Mutating a nanobody against a UspA domain-containing protein

Target, a UspA domain-containing protein: MAFKTLFLAHAPDADKEKHRSVIETKMYRLFSVVVKNQEEALEVCSDFVKKENIDSILLCPGFTNNDVGEIARSAGKNVAVSVARGDGPSSKVSLEARKREGYLSKRTKD

Starting nanobody, numbered sequentially along the chain: QVQLQESGGGLVQAGGSLRLSCAASGITLSDHNSAWYRQTPGKQRERIAIIFLTDLIRYVDSVKGRFTISRDDAKNTMYLQMNSLIPEDTAVYYCNLGFASYLRFENFWGRGTQVTVSS

Predicted starting complex, target first:
């Protein structure tokens, strides 16, 4: 029916069952879910692959190469997996914003 | 009516093995993530092993290499093989089936079975 994408992002206070949304057109369905960590990401990916028949997964820059590999292996050959990467100067800007909001200290106490 | 029934718990000496079973009725195991949790008094329930819907298997570090989750779809039963048991494995063990798709959430628990590991 539609091309379906699952977008995943991280936040240390995320609740994967609450912090989610969908945007739809006739031809496209974009699911977004915010997760705390890689284990929640794998669970969300597994559920959406099997229950929503998603065609693609888009991952925010916070996913490491190992994280991406695990998701791709779990999702199987019929699901595209893409990751957003930034350049070095932009990463410094993002890091300062996350430090300002307490991301790193809250995450380590989870 | 959905029922999950654990069995196979009991008292075992350190270094020993147990095999837990979870028989499901009113629900199909292969339509859900299949997991084992454990809980000690005063602590939160901890997921220790899972088979995701995509068949990926994950363990927490404290049991990796010692415990093995499996399931038999024809018998609608999942298992936890527990080897090299230590006193720290003493807990109530629960089986769990669930998933969370866009608008559908399912989460079912067994009653639990006690495992006690003596030194």
């Amino acid at each position: 029916m539609a091309f379906k994408t699952l977008f995943l992002a991280h936040a240390p206070d995320a609740d994967k069952e609450k912090h989610r949304s969908v945007i739809e057109t006739k031809m496209y369905r974009l699911f977004s879910v915010v997760v705390k960590n890689q284990e929640e990401a794998l669970e969300v990916c597994s559920d959406f692959v099997k229950k929503e028949n998603i065609d693609s997964i888009l991952l925010c820059p916070g996913f490491t190469n190992n994280d991406v590999g695990e998701i791709a292996r779990s999702a199987g050959k019929n699901v595209a997996v893409s990751v957003a990467r930034g350049d070095g100067p932009s990463s410094k800007v993002s890091l300062e914003a996350r430090k300002r909001e307490g991301y790193l200290s809250k995450r380590t106490k989870d | 009516q959905v029922q999950l029934q654990e069995s196979g718990g009991g008292l075992v000496q350190a270094g020993g093995s147990l095999r837990l079973s979870c028989a499901a009725s009113g629900i199909t195991l292969s339509d859900h993530n299949s997991a084992w949790y454990r809980q000690t008094p005063g602590k939160q329930r901890e997921r220790i092993a899972i088979i995701f819907l995509t068949d990926l298997i994950r363990y927490v570090d404290s049991v990796k290499g010692r415990f093995t989750i499996s399931r038999d779809d024809a018998k609608n039963t999942m298992y936890l093989q527990m080897n090299s048991l230590i006193p720290e494995d003493t807990a109530v063990y629960y089986c769990n089936l669930g998933f969370a798709s866009y608008l559908r959430f399912e989460n079912f628990w067994g009653r639990g079975t006690q495992v006690t590991v003596s030194s």

All structures and binding outcomes here are computer predictions, not measurements.

Problem 1. Does L56W improve predicted binding over the starting design, the first incumbent?

Solution. No, it is a predicted regression. In CDR2, the binder's Leu56 rests against target Leu42 and Ser74. Tryptophan also reaches target Glu70 and Arg73, but the binder's Thr54 loses its backbone hydrogen bond to target Ser46. The bulky indole may unsettle the loop.

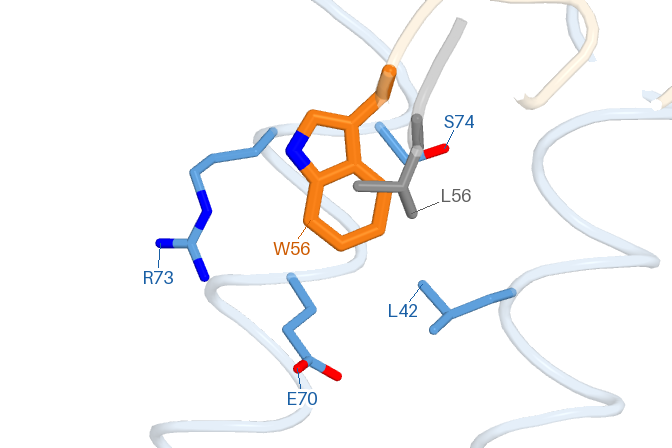
L56W beside target Leu42, Glu70, Arg73 and Ser74, with the old side chain gray, the new one orange and target residues blue. These views use one predicted model apiece and draw its polar contacts as dashes; the text follows the consensus of the predictions, so the two can differ.

Problem 2. Is the T54N variant expected to bind more tightly than the incumbent?

Solution. No, about as tightly in the model. Asparagine keeps this CDR2 position's hydrogen bonds to target Ser46 and the Ser74 backbone, but gives up threonine's packing against Val49, Lys50 and Ser74 and its bond to the Ser74 side chain. New packing by the binder's Leu53 and Arg58 may compensate. Thr54 stays.

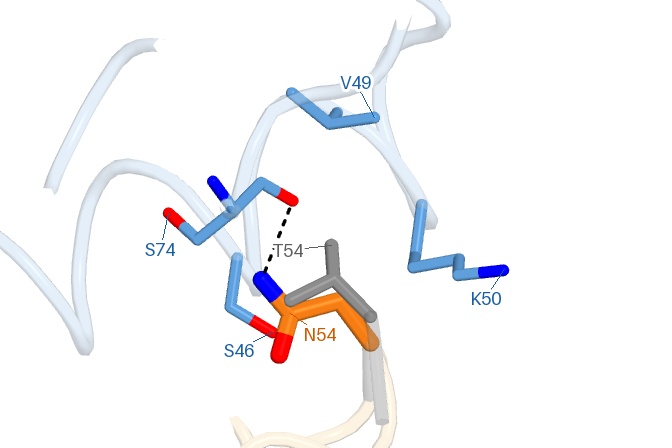
T54N with target Ser46, Val49, Lys50 and Ser74.

Problem 3. Following S101T, how does the binder compare with the incumbent?

Solution. It is predicted to bind worse. In CDR3, threonine keeps serine's contacts, adds packing against target Asp47 and Phe48, and hydrogen-bonds to Glu52. However, the binder's Tyr102 loses its backbone bond to that glutamate, suggesting that the extra methyl group disturbs its neighbor.

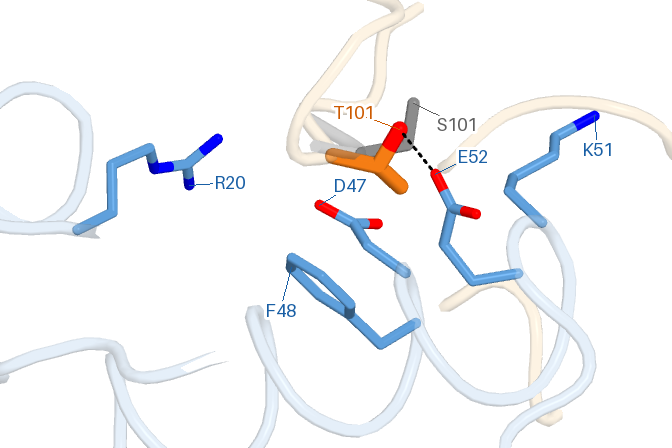
S101T with target Arg20, Asp47, Phe48, Lys51 and Glu52.

Problem 4. Does L53R hurt binding?

Solution. Yes, predicted binding suffers badly. The binder's Leu53, in CDR2, lies against target Lys50 and Lys51 and makes a backbone hydrogen bond to Ser46. With arginine, the complex cannot be modelled reliably. A plausible reading is that leucine suits the lysines' hydrocarbon stems and a charged group does not.

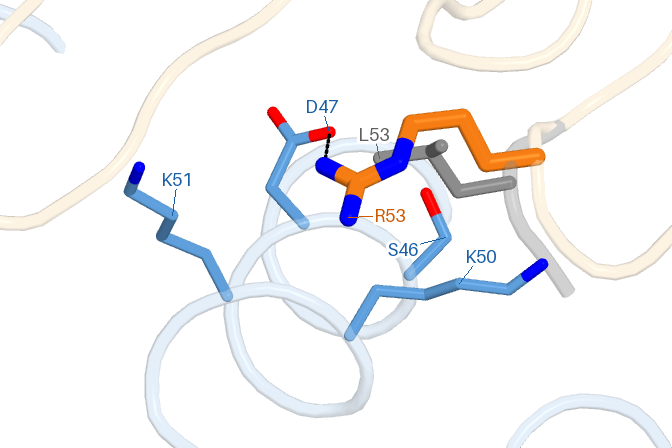
L53R with target Ser46, Asp47, Lys50 and Lys51.

Problem 5. Would F105W make a stronger or weaker binder?

Solution. Neither; predicted binding is comparable, and the incumbent stands. Phe105 in CDR3 touches target Glu17 and Arg20, whereas tryptophan finds no lasting contact. The original aromatic packing therefore seems to contribute little.

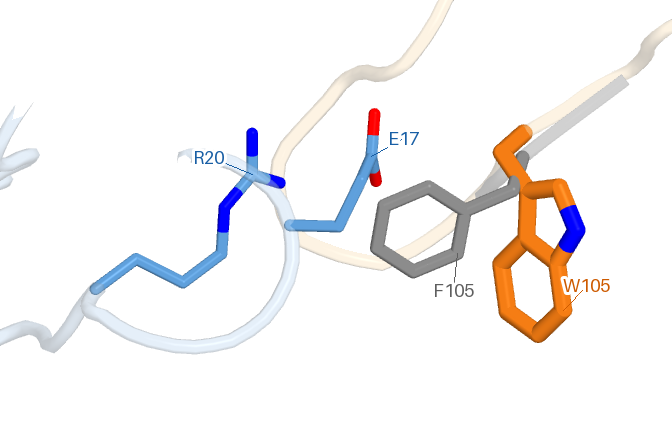
F105W with target Glu17 and Arg20.

Problem 6. Does A100N represent an improvement?

Solution. No; computed binding is neither better nor worse. Asparagine keeps this CDR3 position's backbone bond to target Asp47 and adds hydrogen bonds to Glu17 and Arg20, while the binder's Ser101 and Leu103 gain bonds to target Glu52. The binder's Phe105 loses its packing, which may offset the gains, as may the cost of stripping water from polar groups.

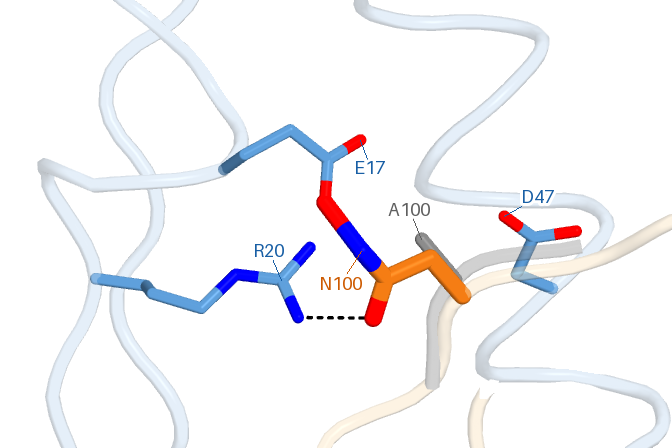
A100N with target Glu17, Arg20 and Asp47.

Problem 7. Does the L53D variant bind more tightly than the incumbent?

Solution. No, it is predicted to bind far less tightly, with no dependable placement on the target. Aspartate might seem a natural partner for target Lys50 and Lys51, yet both charges have now failed here. Leucine's nonpolar packing is probably what matters.

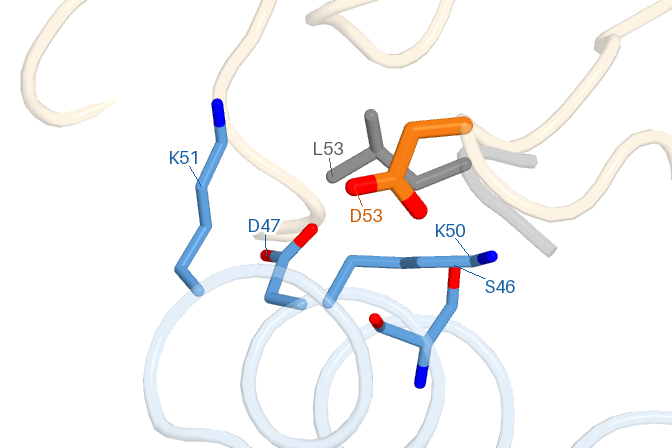
L53D, laid onto the earlier design's pose, with target Ser46, Asp47, Lys50 and Lys51.

Problem 8. After F52A, how does binding compare?

Solution. It is much worse in the prediction. The binder's Phe52, in CDR2, covers Leu42, Glu43 and Ser46 on a target helix, and the alanine variant finds no convincing binding mode. A methyl group is presumably too small to fill that space.

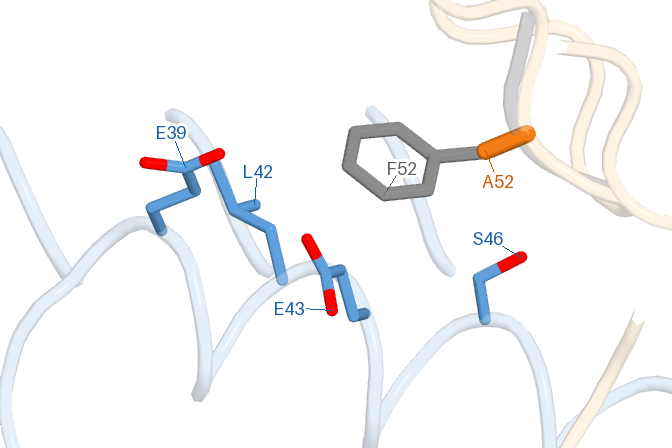
F52A with target Glu39, Leu42, Glu43 and Ser46.

Problem 9. Does F105R harm binding?

Solution. No, it is predicted to help, and the variant becomes the incumbent. Where phenylalanine only leaned on target Glu17 and Arg20, arginine forms a salt bridge with Glu17. The binder also gains hydrogen bonds from the Ala100 backbone to target Arg20 and from Ser101 to target Glu52. A complementary charge appears to suit the loop glutamate better than either aromatic ring.

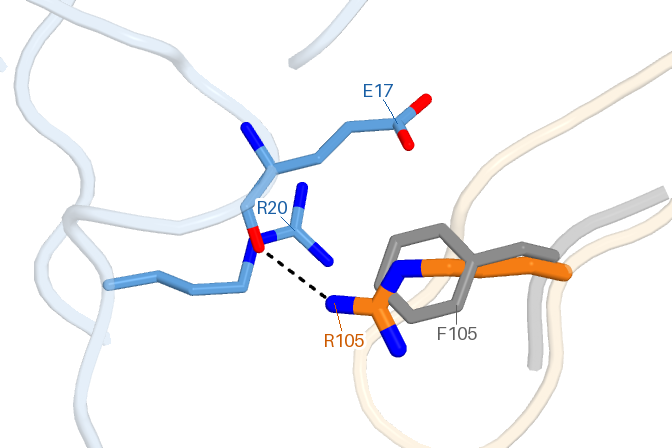
F105R with target Glu17 and Arg20.

Problem 10. Would L103G give a stronger or weaker binder?

Solution. Neither, by prediction, so Leu103 stays. This CDR3 residue meets target Glu52 through a backbone hydrogen bond, and glycine holds no persistent contact. Neither that bond nor the leucine side chain seems essential.

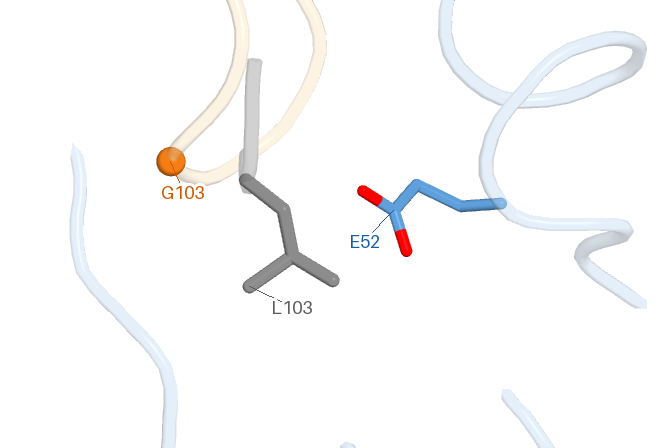
L103G with target Glu52.

Problem 11. Is D31N an improvement?

Solution. No; modelled binding is about the same, and Asp31 is retained. Either residue at this CDR1 position hydrogen-bonds to target Lys51 through its backbone, which may explain why the charge is dispensable. The binder's Ala100 loses its bond to target Arg20 without evident cost.

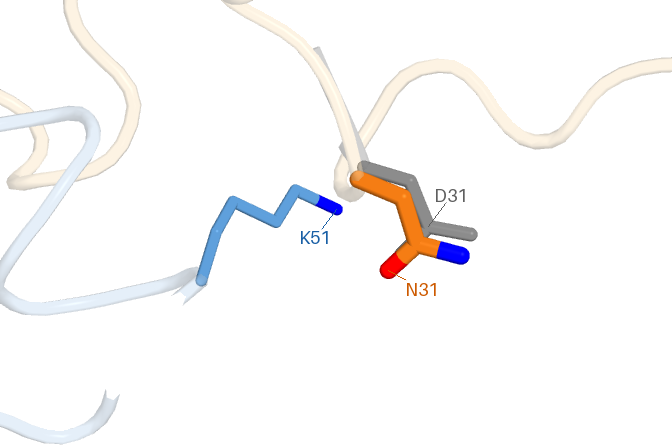
D31N with target Lys51.

Problem 12. Does the G98R variant bind more tightly than the incumbent?

Solution. Yes, more tightly in the model, and the mutation is carried forward with F105R. Gly98 in CDR3 has no stable contact, but arginine reaches target Glu43 to form a salt bridge. The binder's Leu53 also settles against target Ser46. This acidic stretch of helix, already paired with the binder's framework Arg47, apparently welcomes more positive charge.

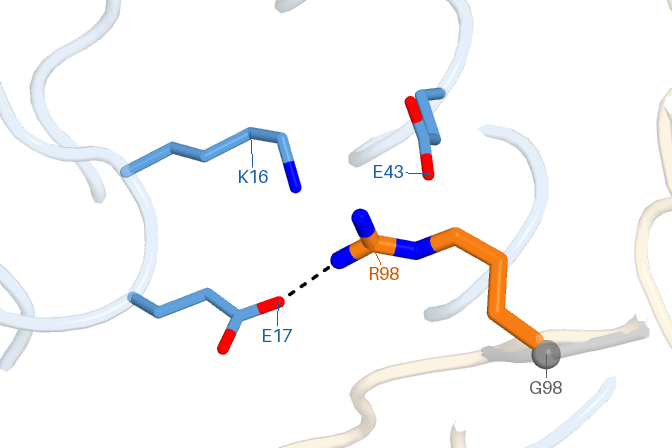
G98R with target Lys16, Glu17 and Glu43.

Problem 13. Following Y102F, how does the binder compare?

Solution. It is expected to bind comparably, and Tyr102 stays. Both rings at this CDR3 position nestle against target Ser21, Val22, Phe31 and Phe48, with the backbone bonded to Glu52, and phenylalanine also touches Arg20. The ring seems to matter more than the hydroxyl.

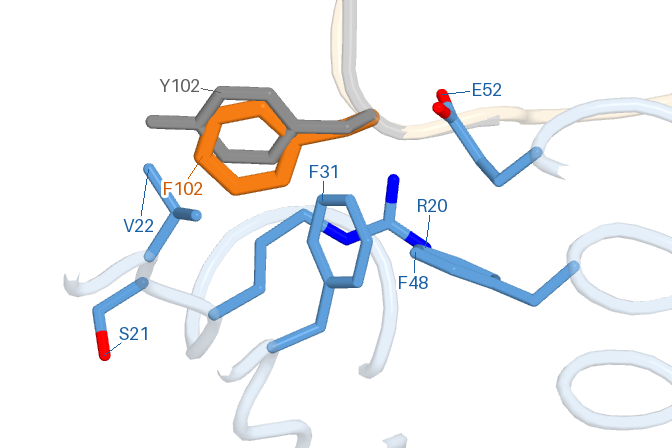
Y102F with target Arg20, Ser21, Val22, Phe31, Phe48 and Glu52.

Problem 14. Does I50L hurt binding?

Solution. Yes, predicted binding suffers. Either side chain at this CDR2 position only grazes target Glu39, but with leucine the binder loses packing from Leu53 to target Ser46 and from Arg58 to target Leu42. Isoleucine's shape may support the residues that do make contact.

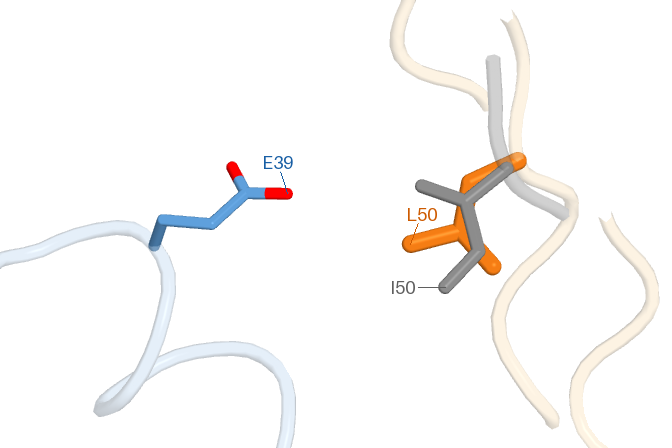
I50L with target Glu39.

Problem 15. Would L53T/F99L/L103I make a stronger or weaker binder?

Solution. Far weaker, the model predicts, and it yields no trustworthy complex. In the incumbent, Leu53 lies against target Ser46, Lys50 and Lys51, Phe99 against target Lys51, and Leu103 just brushes target Glu52. Earlier rounds make the loss of Leu53 a suspect, but this round cannot separate the three mutations.

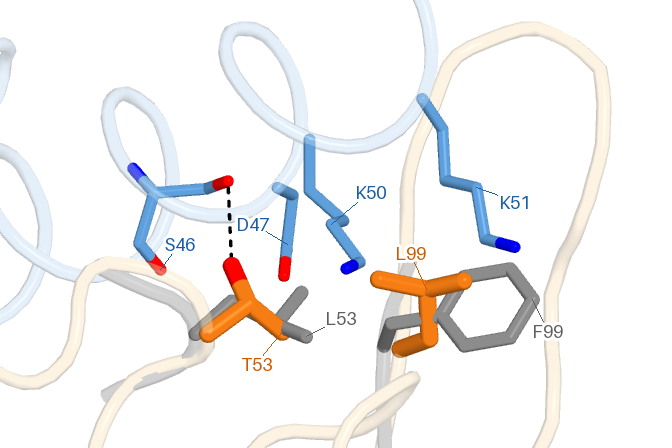
L53T and F99L with target Ser46, Asp47, Lys50 and Lys51.

Problem 16. Does L56F represent an improvement?

Solution. No; predicted binding is neither better nor worse. Like tryptophan, phenylalanine extends leucine's contacts to target Glu70 and Arg73. This time the binder's Thr54 keeps its bond to target Ser46 and gains one to the Ser74 backbone. The smaller ring seems easier to accommodate, although wider contact alone brings no gain.

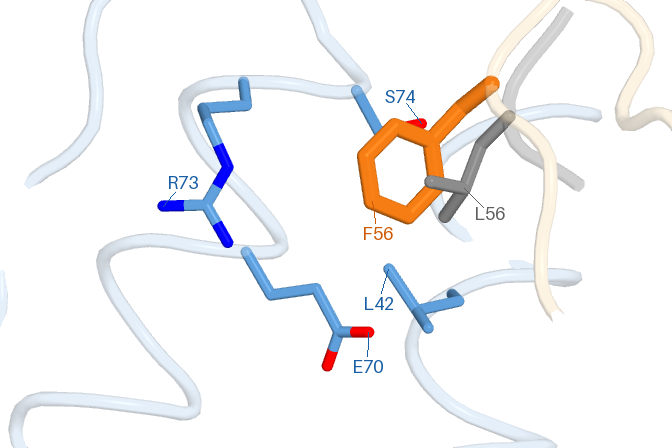
L56F with target Leu42, Glu70, Arg73 and Ser74.

Problem 17. Does the D31Y/R58H/R105F variant bind more tightly than the incumbent?

Solution. No, less tightly in the prediction. The binder's Tyr31 keeps the backbone bond to target Lys51. In CDR2, His58 trades arginine's salt bridges with target Glu39 and Glu70 for hydrogen bonds and no longer touches Leu42. The binder's Phe105 gives up the salt bridge to target Glu17, and its Asn33 loses a bond to target Ser46. Lost charge pairing is a likely cause, though the mutations are not tested separately here.

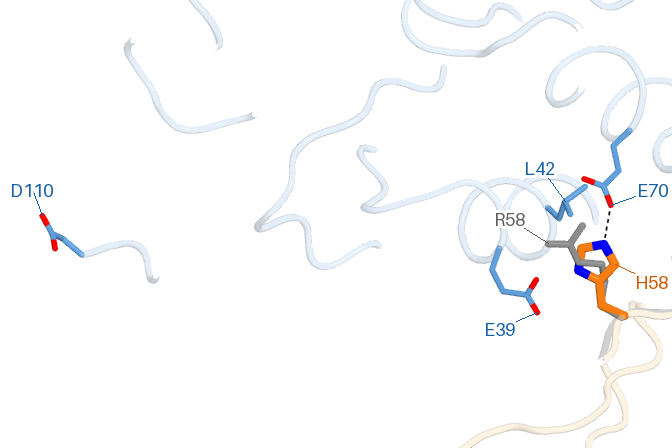
R58H with target Glu39, Leu42, Glu70 and Asp110.

Problem 18. With S101T made on the present incumbent, how does binding compare?

Solution. It is again predicted to be worse. Threonine keeps serine's hydrogen bonds to target Arg20 and Glu52 and adds contact with Asp47, but the binder's Tyr102 comes away from target Phe48. In both backgrounds the neighboring tyrosine loses something, suggesting too little room for a branched side chain.

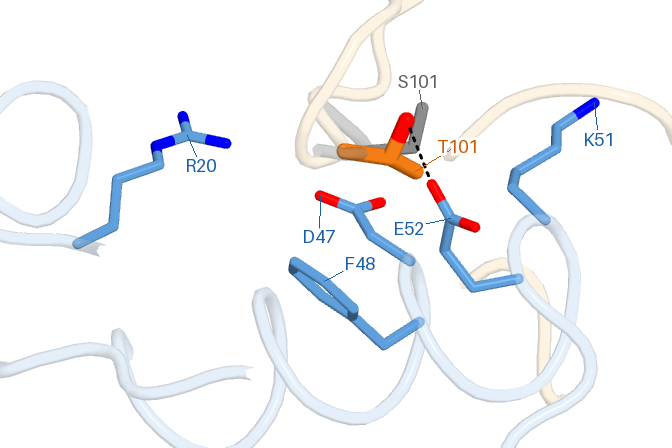
S101T with target Arg20, Asp47, Phe48, Lys51 and Glu52.

Problem 19. Does F52L/L56M/A100S harm binding?

Solution. No, it helps in the model, and all three mutations are kept. The binder's Leu52 preserves phenylalanine's contacts with target Leu42, Glu43 and Ser46. Its flexible Met56 holds target Leu42 and Ser74 while reaching Glu70 and Arg73. Its Ser100 replaces alanine's packing against target Glu17 with hydrogen bonds to Glu17 and Arg20. The gain comes even though binder Leu53 and Thr54 lose their backbone bonds to target Ser46, and no single mutation can be credited.

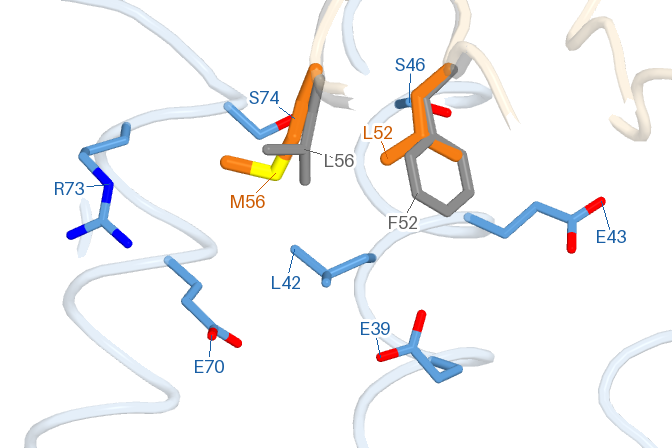
F52L and L56M with target Leu42, Glu43, Ser46, Glu70, Arg73 and Ser74.

The best design overall carries F52L/L56M/G98R/A100S/F105R. It is predicted to bind far better than the starting nanobody, and its interface is modelled with confidence.

Final sequence: QVQLQESGGGLVQAGGSLRLSCAASGITLSDHNSAWYRQTPGKQRERIAIILLTDMIRYVDSVKGRFTISRDDAKNTMYLQMNSLIPEDTAVYYCNLRFSSYLRRENFWGRGTQVTVSS

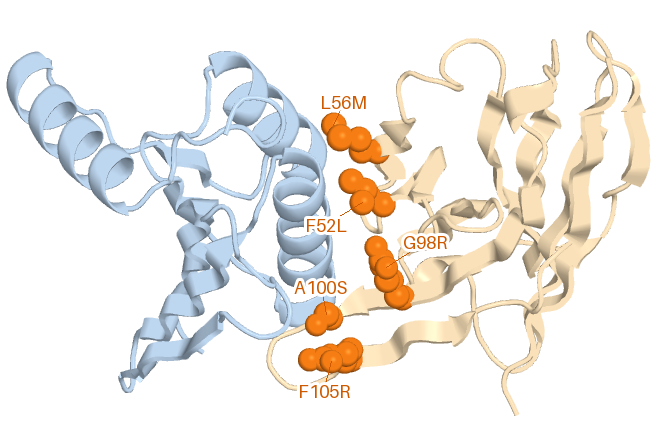
The whole final complex, with the target pale blue, the binder pale orange and side chains that differ from the start as orange spheres.

Against this target, the predictions favor nonpolar CDR2 side chains on the helical surface. The binder does best with leucine at 53, a sizeable hydrophobic residue such as phenylalanine or leucine at 52, and isoleucine at 50. Position 56 accepts leucine, phenylalanine or, in the combination tried, methionine.

They also favor arginines facing the target's glutamates. Binder Arg98 pairs with target Glu43 and binder Arg105 with target Glu17, and each improves predicted binding as a single mutation. They join the binder's Arg47 and Arg58, which between them engage target Glu39, Glu43 and Glu70. Elsewhere in CDR3, the favored pattern is a small serine at 101 and an aromatic ring at 102 against target Val22 and Phe31, while positions 100 and 103 are more forgiving.

The changes to avoid, according to the predictions, are either charge at binder position 53, alanine at 52, tryptophan at 56, threonine at 101 and leucine at 50. Added contacts deserve particular caution when a neighboring residue loses its own.